Side-chain substitutions in a minibinder against an IrrE N-terminal-like domain-containing protein

The target, an IrrE N-terminal-like domain-containing protein, was represented by this sequence: MNDNPFEALHSFIAQIPAIENIAGTGIDEAGLWWLKFKIDIRHPLAWQVVQELGHVVNHLSINDRLPTVFYPVSPPPYMNGGPQEFLSWVIENKHKDFKPDDLKTWLEGRLPRPVSDELEWLADDEDDY

The starting design was a 63-residue minibinder: QFPKNKHGRLTDEQFKFFFDWAIADNKKYKSPKDRQFGAEYIEVFAYMNGYIVEDLKIEKALQ

Co-folded model of the target and the binder:
């Protein structure tokens, strides 16, 4: 059985609106891993998605919540379609015992449910509060 | 604390594009809370890419 440690996280993230594809993954000998993907910034929910991912992955960085960071990065030049299309996004993990499946569990518990339903990401009075 | 960008620093053009896009989209939120949250995130991403954004200007533009 081929086990890809990113399979569950990849499948989950791919369901989120505005996310176009997983551009790459990596894991080092210490167990520190990263996942890169593209976000279609022309999608009307893209900024909402960026903020919600950042809320889970980044906002807790000062207090022992998650050992991860989420931020935009420059893709390789051949992947740029021009100024409007030349961002990639990365999630990095900094703790050897925090696995990709753990991040999937945290995201699933804190993002709109189901994440694939665009209506669940749209602002309304209950979702805004 | 957020580390500086490890995977490929944004160029000035890429950052300006991100910044303008994020500000424009953030202004569409009806909730002042959502606009303030987005403003804080724009500052965080700017800082991670080596930019200093005047907090007052962003907060005023996004509220």
């Amino acid at each position: 059985m081929n086990d890809n440690p990113f399979e569950a996280l990849h499948s989950f993230i791919a369901q989120i609106p505005a996310i176009e594809n997983i551009a790459g993954t990596g894991i080092d000998e210490a167990g520190l891993w990263w996942l890169k993907f593209k976000i279609d910034i022309r999608h009307p929910l893209a900024w909402q998605v960026v903020q919600e991912l950042g809320h889970v992955v980044n906002h807790l960085s000062i207090n022992d919540r998650l050992p991860t960071v989420f931020y935009p990065v420059s893709p390789p030049p051949y992947m740029n379609g021009g100024p409007q299309e030349f961002l990639s996004w990365v999630i990095e993990n900094k703790h050897k015992d925090f696995k990709p499946d753990d991040l999937k569990t945290w995201l699933e518990g804190r993002l709109p449910r189901p994440v694939s339903d665009e209506l669940e990401w749209l602002a309304d009075d209950e979702d805004d509060y | 604390q957020f580390p500086k960008n490890k995977h490929g620093r944004l160029t000035d053009e890429q950052f300006k594009f991100f910044f303008d896009w994020a500000i424009a989209d953030n202004k569409k939120y009806k909730s002042p809370k959502d606009r303030q949250f987005g403003a804080e995130y724009i500052e965080v991403f700017a800082y991670m890419n080596g930019y200093i954004v005047e907090d007052l200007k962003i907060e005023k533009a996004l509220q």

The site spanned a target helix bearing W47, Q51 and H55, strands bearing Y71, P72 and W89, and nearby loops, including an acidic tail. The binder met it with an N-terminal loop and two helices. All structures and binding effects were computed, and none was measured.

Round 1 combined E13I and W21Y. In the binder's first helix, E13 grazed target F86, while W21 lay against target I41, A46, W47 and W89 and hydrogen-bonded to the backbone of that isoleucine. Predicted binding was weaker. The binder took a different pose, with Y21 beside target V69 and Y71, suggesting that the larger tryptophan ring had anchored it.

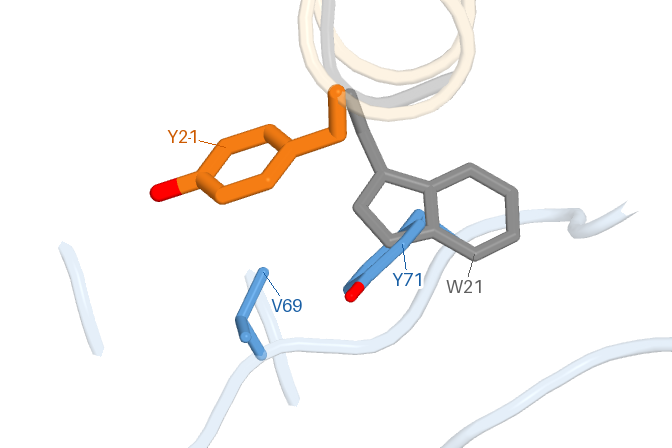
W21Y near target V69 and Y71, with the old binder overlaid on the new pose, the old side chain gray, the new one orange and target residues blue. The close-ups each come from a single predicted structure, whose polar contacts are dashed; only those that persist from model to model count as bonds in the text.

Round 2 tried G8L, D25N and F37I. Binder G8 shared a backbone hydrogen bond with target S74, D25 rested on target W47, and F37 brushed target Q51 and H55. A predicted gain made this the incumbent, the best design so far and the base for further substitutions. L8 kept the bond and added packing against S74, a plausible but unisolated contribution. Contacts at positions 25 and 37 changed little.

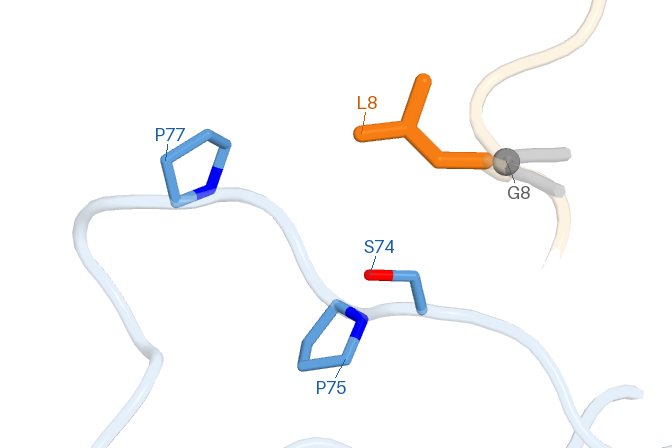
G8L beside target S74, P75 and P77.

Round 3 paired F2Y with D34K. Binder F2 had no lasting contact, and D34 sat near the similarly charged target D125. Predicted binding was essentially unchanged, and the incumbent stayed. Y2 remained unengaged and K34 only skimmed the target, so removing the charge repulsion was apparently not enough.

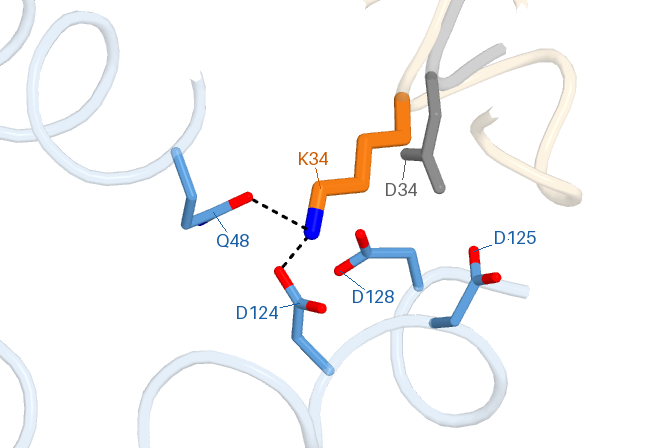
D34K near target Q48, D124, D125 and D128.

Round 4 introduced L8H, N25L and D34L, at positions facing target S74, W47 and D125, respectively. The result was a predicted loss. H8 retained the backbone bond but packed against target P77 instead of S74, while both new leucines kept their predecessors' neighbours. Binder W21 lost touch with target W89, which may have contributed.

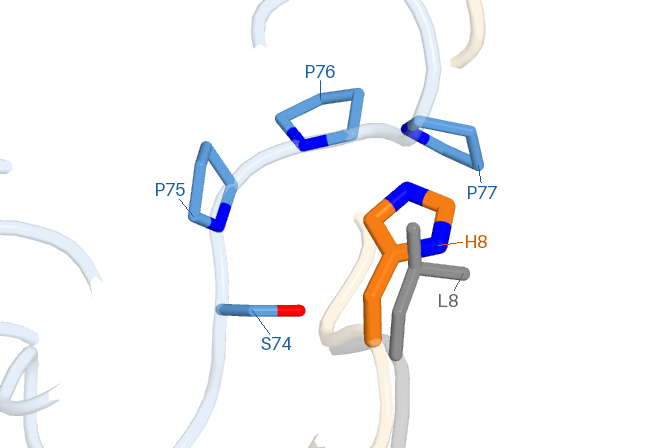
L8H beside target S74, P75, P76 and P77.

Round 5 made Q14L, F17N and N49F. Binder Q14 hydrogen-bonded to target S74 and the F86 backbone, F17 touched target I41 and L87, and N49 bonded to the target P72 backbone. Predicted binding was far weaker. The pose shifted, N17 disengaged, and L14 and F49 offered only packing, probably a poor exchange for the hydrogen bonds.

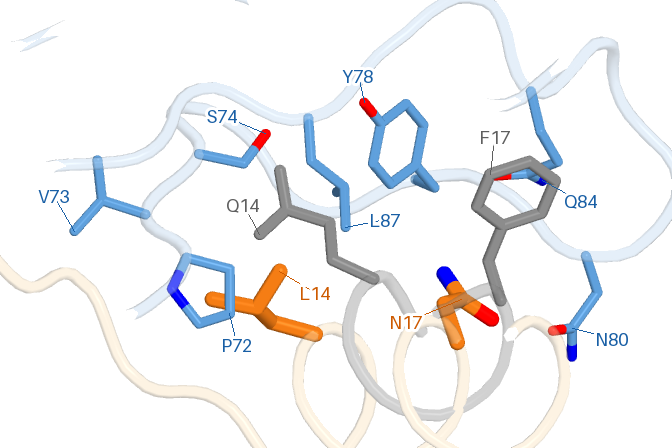
Q14L and F17N with target V73, S74 and L87.

Round 6 tested N26W and D34R. Binder N26 hydrogen-bonded to target W47, and D34 still faced target D125. A predicted loss followed. R34 reached the target D124 backbone, but W26 found no stable partner, perhaps being too bulky to settle against W47.

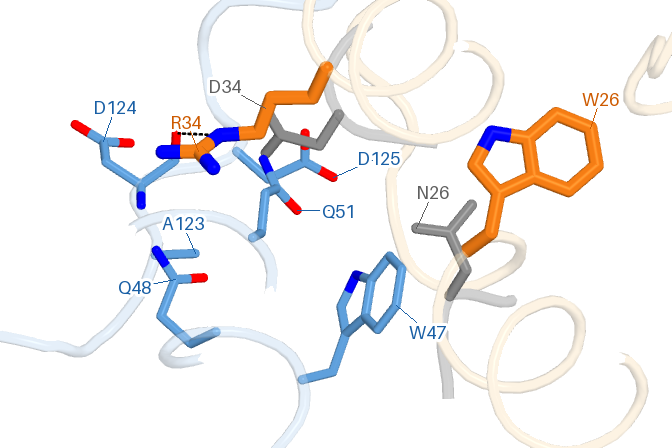
D34R and N26W with target W47, Q51, D124 and D125.

Round 7 brought Y29W and M48R. Binder Y29 touched target W47 and hydrogen-bonded to Q48 and Q51, while M48 lay across target N58, V69 and Y71. Binding was predicted to weaken. W29 packed without either hydrogen bond, and R48 put a charge against the largely nonpolar V69 and Y71. Either could have been responsible.

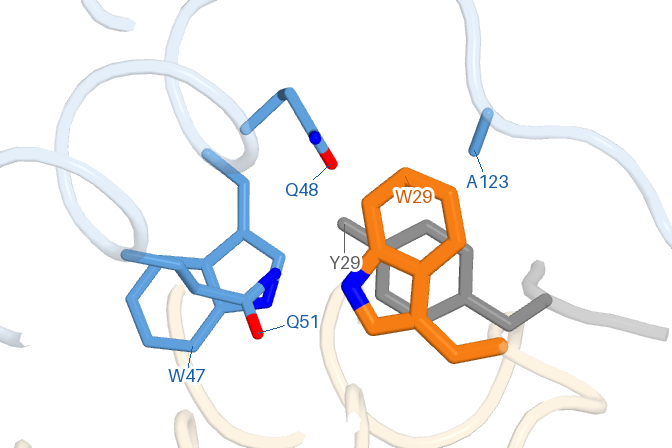
Y29W among target W47, Q48, Q51 and A123.

Round 8 combined L8W and G38H. Binder L8 rested on target S74, and G38 scarcely reached target W47 and Q51. This gave a predicted loss. W8 spread along target P75 to P77 and H38 bonded to Q51, but binder W21 and N26 lost their hydrogen bonds. The added bulk may have displaced the first helix.

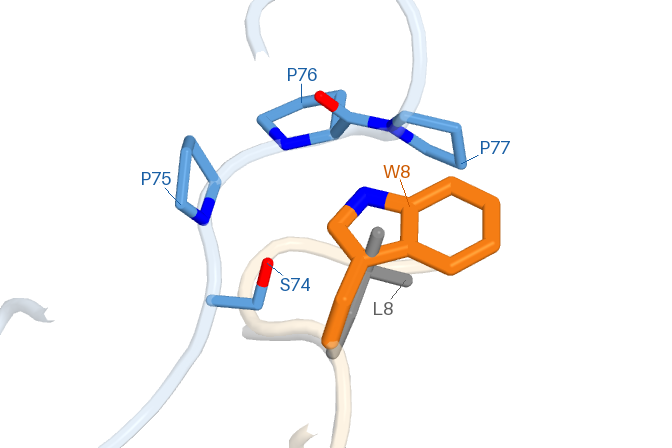
L8W along target S74, P75, P76 and P77.

Round 9 tried L10M, N25Y and M48I. Binder L10 contacted target P72, V73 and L87, N25 met target W47, and M48 covered target N58, V69 and Y71. The predicted loss was large. The binder docked differently, with M10 and I48 at W47 and Y25 near V69, a rearrangement too extensive to assign to one substitution.

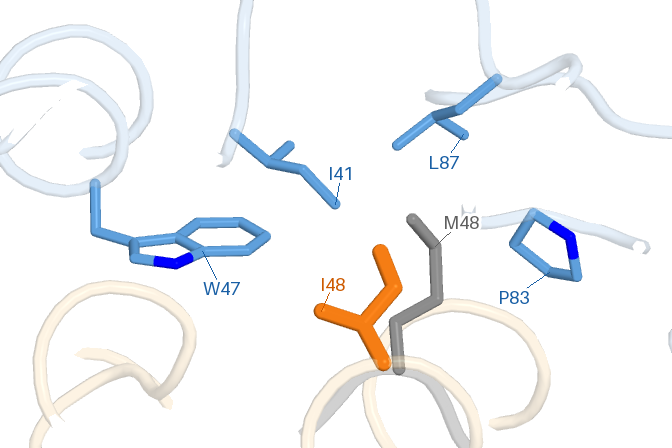
M48I with target I41, W47, P83 and L87, the old binder overlaid on the new pose.

Round 10 paired N5K with W21L. Binder N5 had no persistent partner, whereas W21 occupied the hydrophobic patch around target I41 and W47. Predicted binding fell sharply. No reliable pose emerged, so new contacts could not be read, but removal of the large aromatic ring seemed the likelier cause.

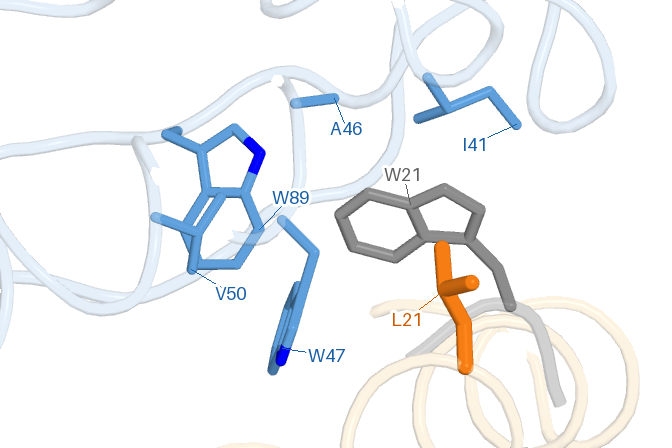
W21L with target I41, A46, W47, V50 and W89.

Round 11 introduced Q14E, N26I and Y41F. The outgoing binder residues all made hydrogen bonds: Q14 to target S74 and F86, N26 to target W47, and Y41 to target H55. Predicted binding was weaker. I26 and F41 made only packing contacts, and E14 kept S74 but lost F86. Glutamate lacks glutamine's amide donor, which might have mattered there.

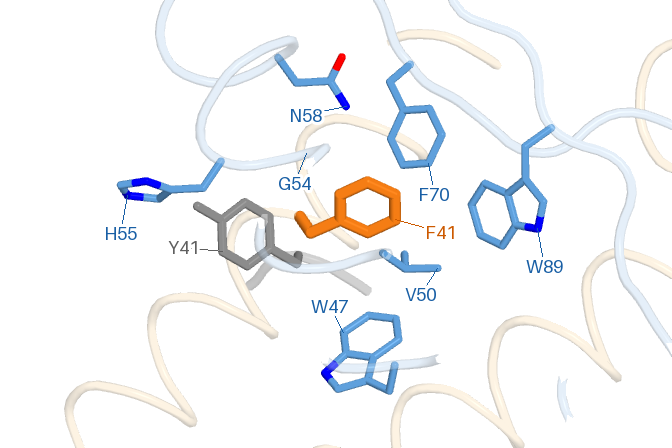
Y41F among target W47, V50, G54, H55, F70 and W89.

Round 12 tested D34R with Y41I, both in the second helix. Binder D34 lay near target D125, and Y41 touched target Q51 and H55. Predicted binding was stronger, and the pair entered the incumbent. R34 formed a salt bridge with target E52 and hydrogen bonds with Q48 and Q51, while binder I41 fitted against target Q51, G54 and H55. Arginine had not made these bonds in round 6, so its value probably depended on the accompanying residues.

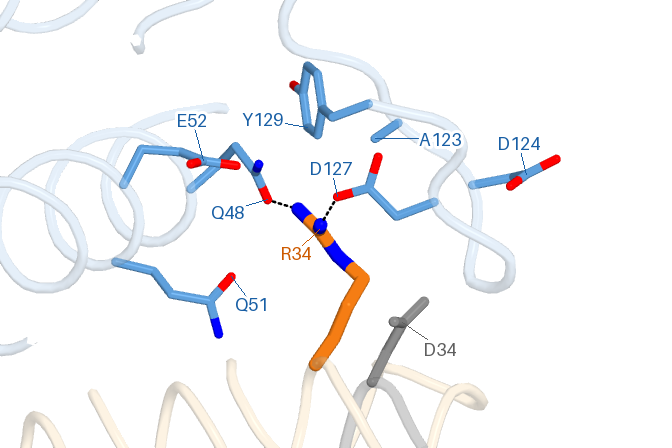
D34R with target Q48, Q51, E52 and D124.

Round 13 made K6P and N25K, whose outgoing residues touched target W34 and W47, respectively. There was no appreciable predicted change, and neither was kept. Both new residues held the same partners, suggesting that these contacts were undemanding.

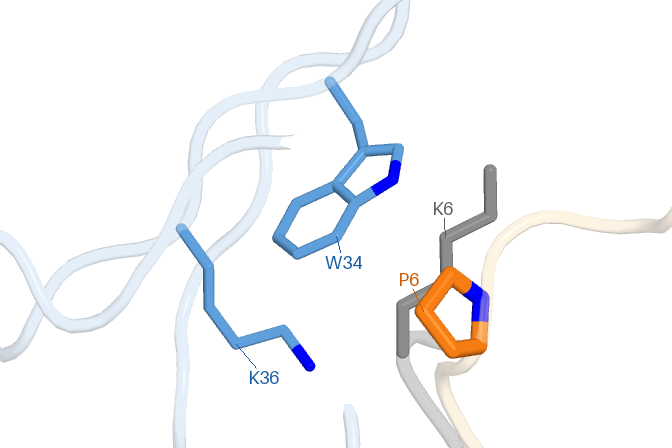
K6P beside target W34 and K36.

Round 14 combined L10M, W21L and N49I. Binder L10 lay on target P72, V73 and L87, W21 filled its hydrophobic patch, and N49 bonded to the target P72 backbone. A large predicted loss resulted. M10 moved to target S74, L21 reached only target W47, and I49 could not replace the hydrogen bond. Leucine again looked too small for position 21, though it was not tested alone.

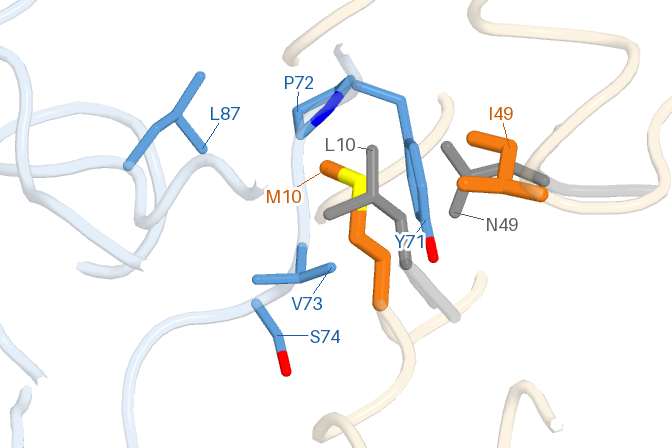
L10M and N49I with target Y71, P72, V73, S74 and L87.

Round 15 tried N25D, N26I and F45A. Both binder asparagines touched target W47, with N26 bonding to it and to Q51, while F45 contacted target V50, F70, Y71, P72 and W89. The variant showed a predicted gain and became the incumbent. D25 and I26 stayed on W47, A45 touched only P72, and binder F18 gained both W47 and P72. The smaller alanine may have let the helices resettle, but the contacts did not clearly explain the gain.

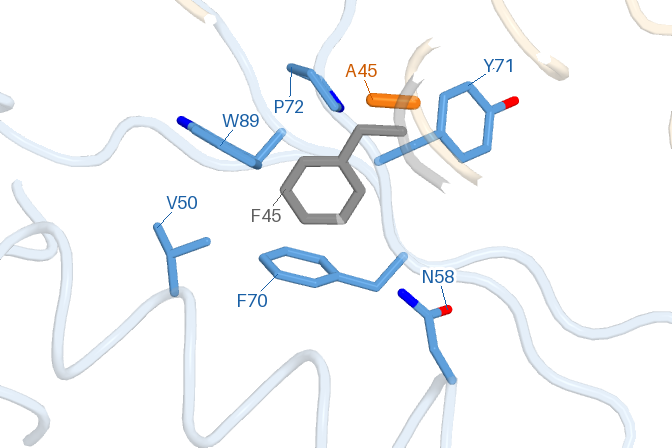
F45A with target V50, F70, Y71, P72 and W89.

Round 16 paired K6Y with V44D. Binder K6 leaned on target W34, and V44 on target N58. Predicted binding weakened. Y6 hydrogen-bonded to W34 and D44 to target N58 and H59, but binder H7 lost target K36 and binder F18 lost target W47. The new bonds may not have repaid those losses and the cost of stripping water from aspartate.

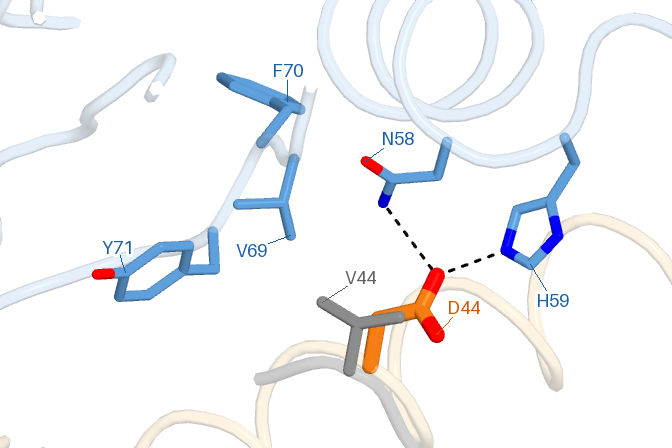
V44D near target N58, H59 and Y71.

The best design overall came from round 15: QFPKNKHLRLTDEQFKFFFDWAIADIKKYKSPKRRQIGAEIIEVAAYMNGYIVEDLKIEKALQ

It carried G8L, N26I, D34R, F37I, Y41I and F45A, with position 25 back at aspartate. Its interface was confidently modelled, and its predicted binding was far stronger than that of the start.

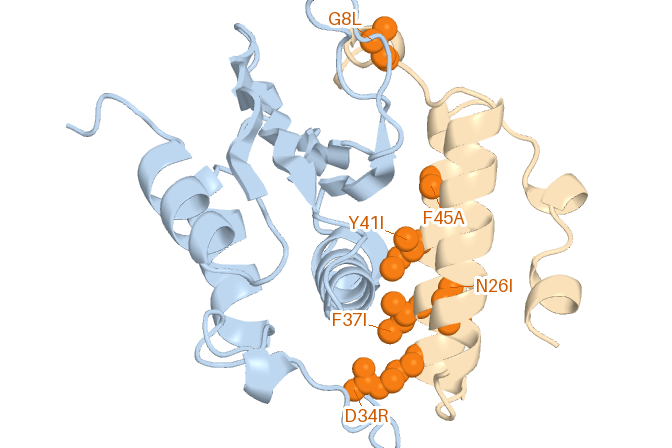
The final complex, with the target pale blue, the binder pale orange and side chains that differ from the start as orange spheres.

The predictions favored a binder that covered the hydrophobic surface around target I41, W47 and W89 with F17, F18 and especially W21. Around that core, the best design kept binder H7 and L10 on the target strands and used Q14, Y29 and N49 to hydrogen-bond to target S74, Q48 and the P72 backbone. In combination, the predictions also favored leucine at binder position 8, arginine at 34 facing target E52, isoleucine at 26, 37 and 41, and alanine at 45. They disfavored variants that shrank binder W21, placed rings at position 8 or 26, replaced the amides at 14 or 49, or put charges at 44 or 48. Because substitutions always came in groups, each of these preferences remained an inference.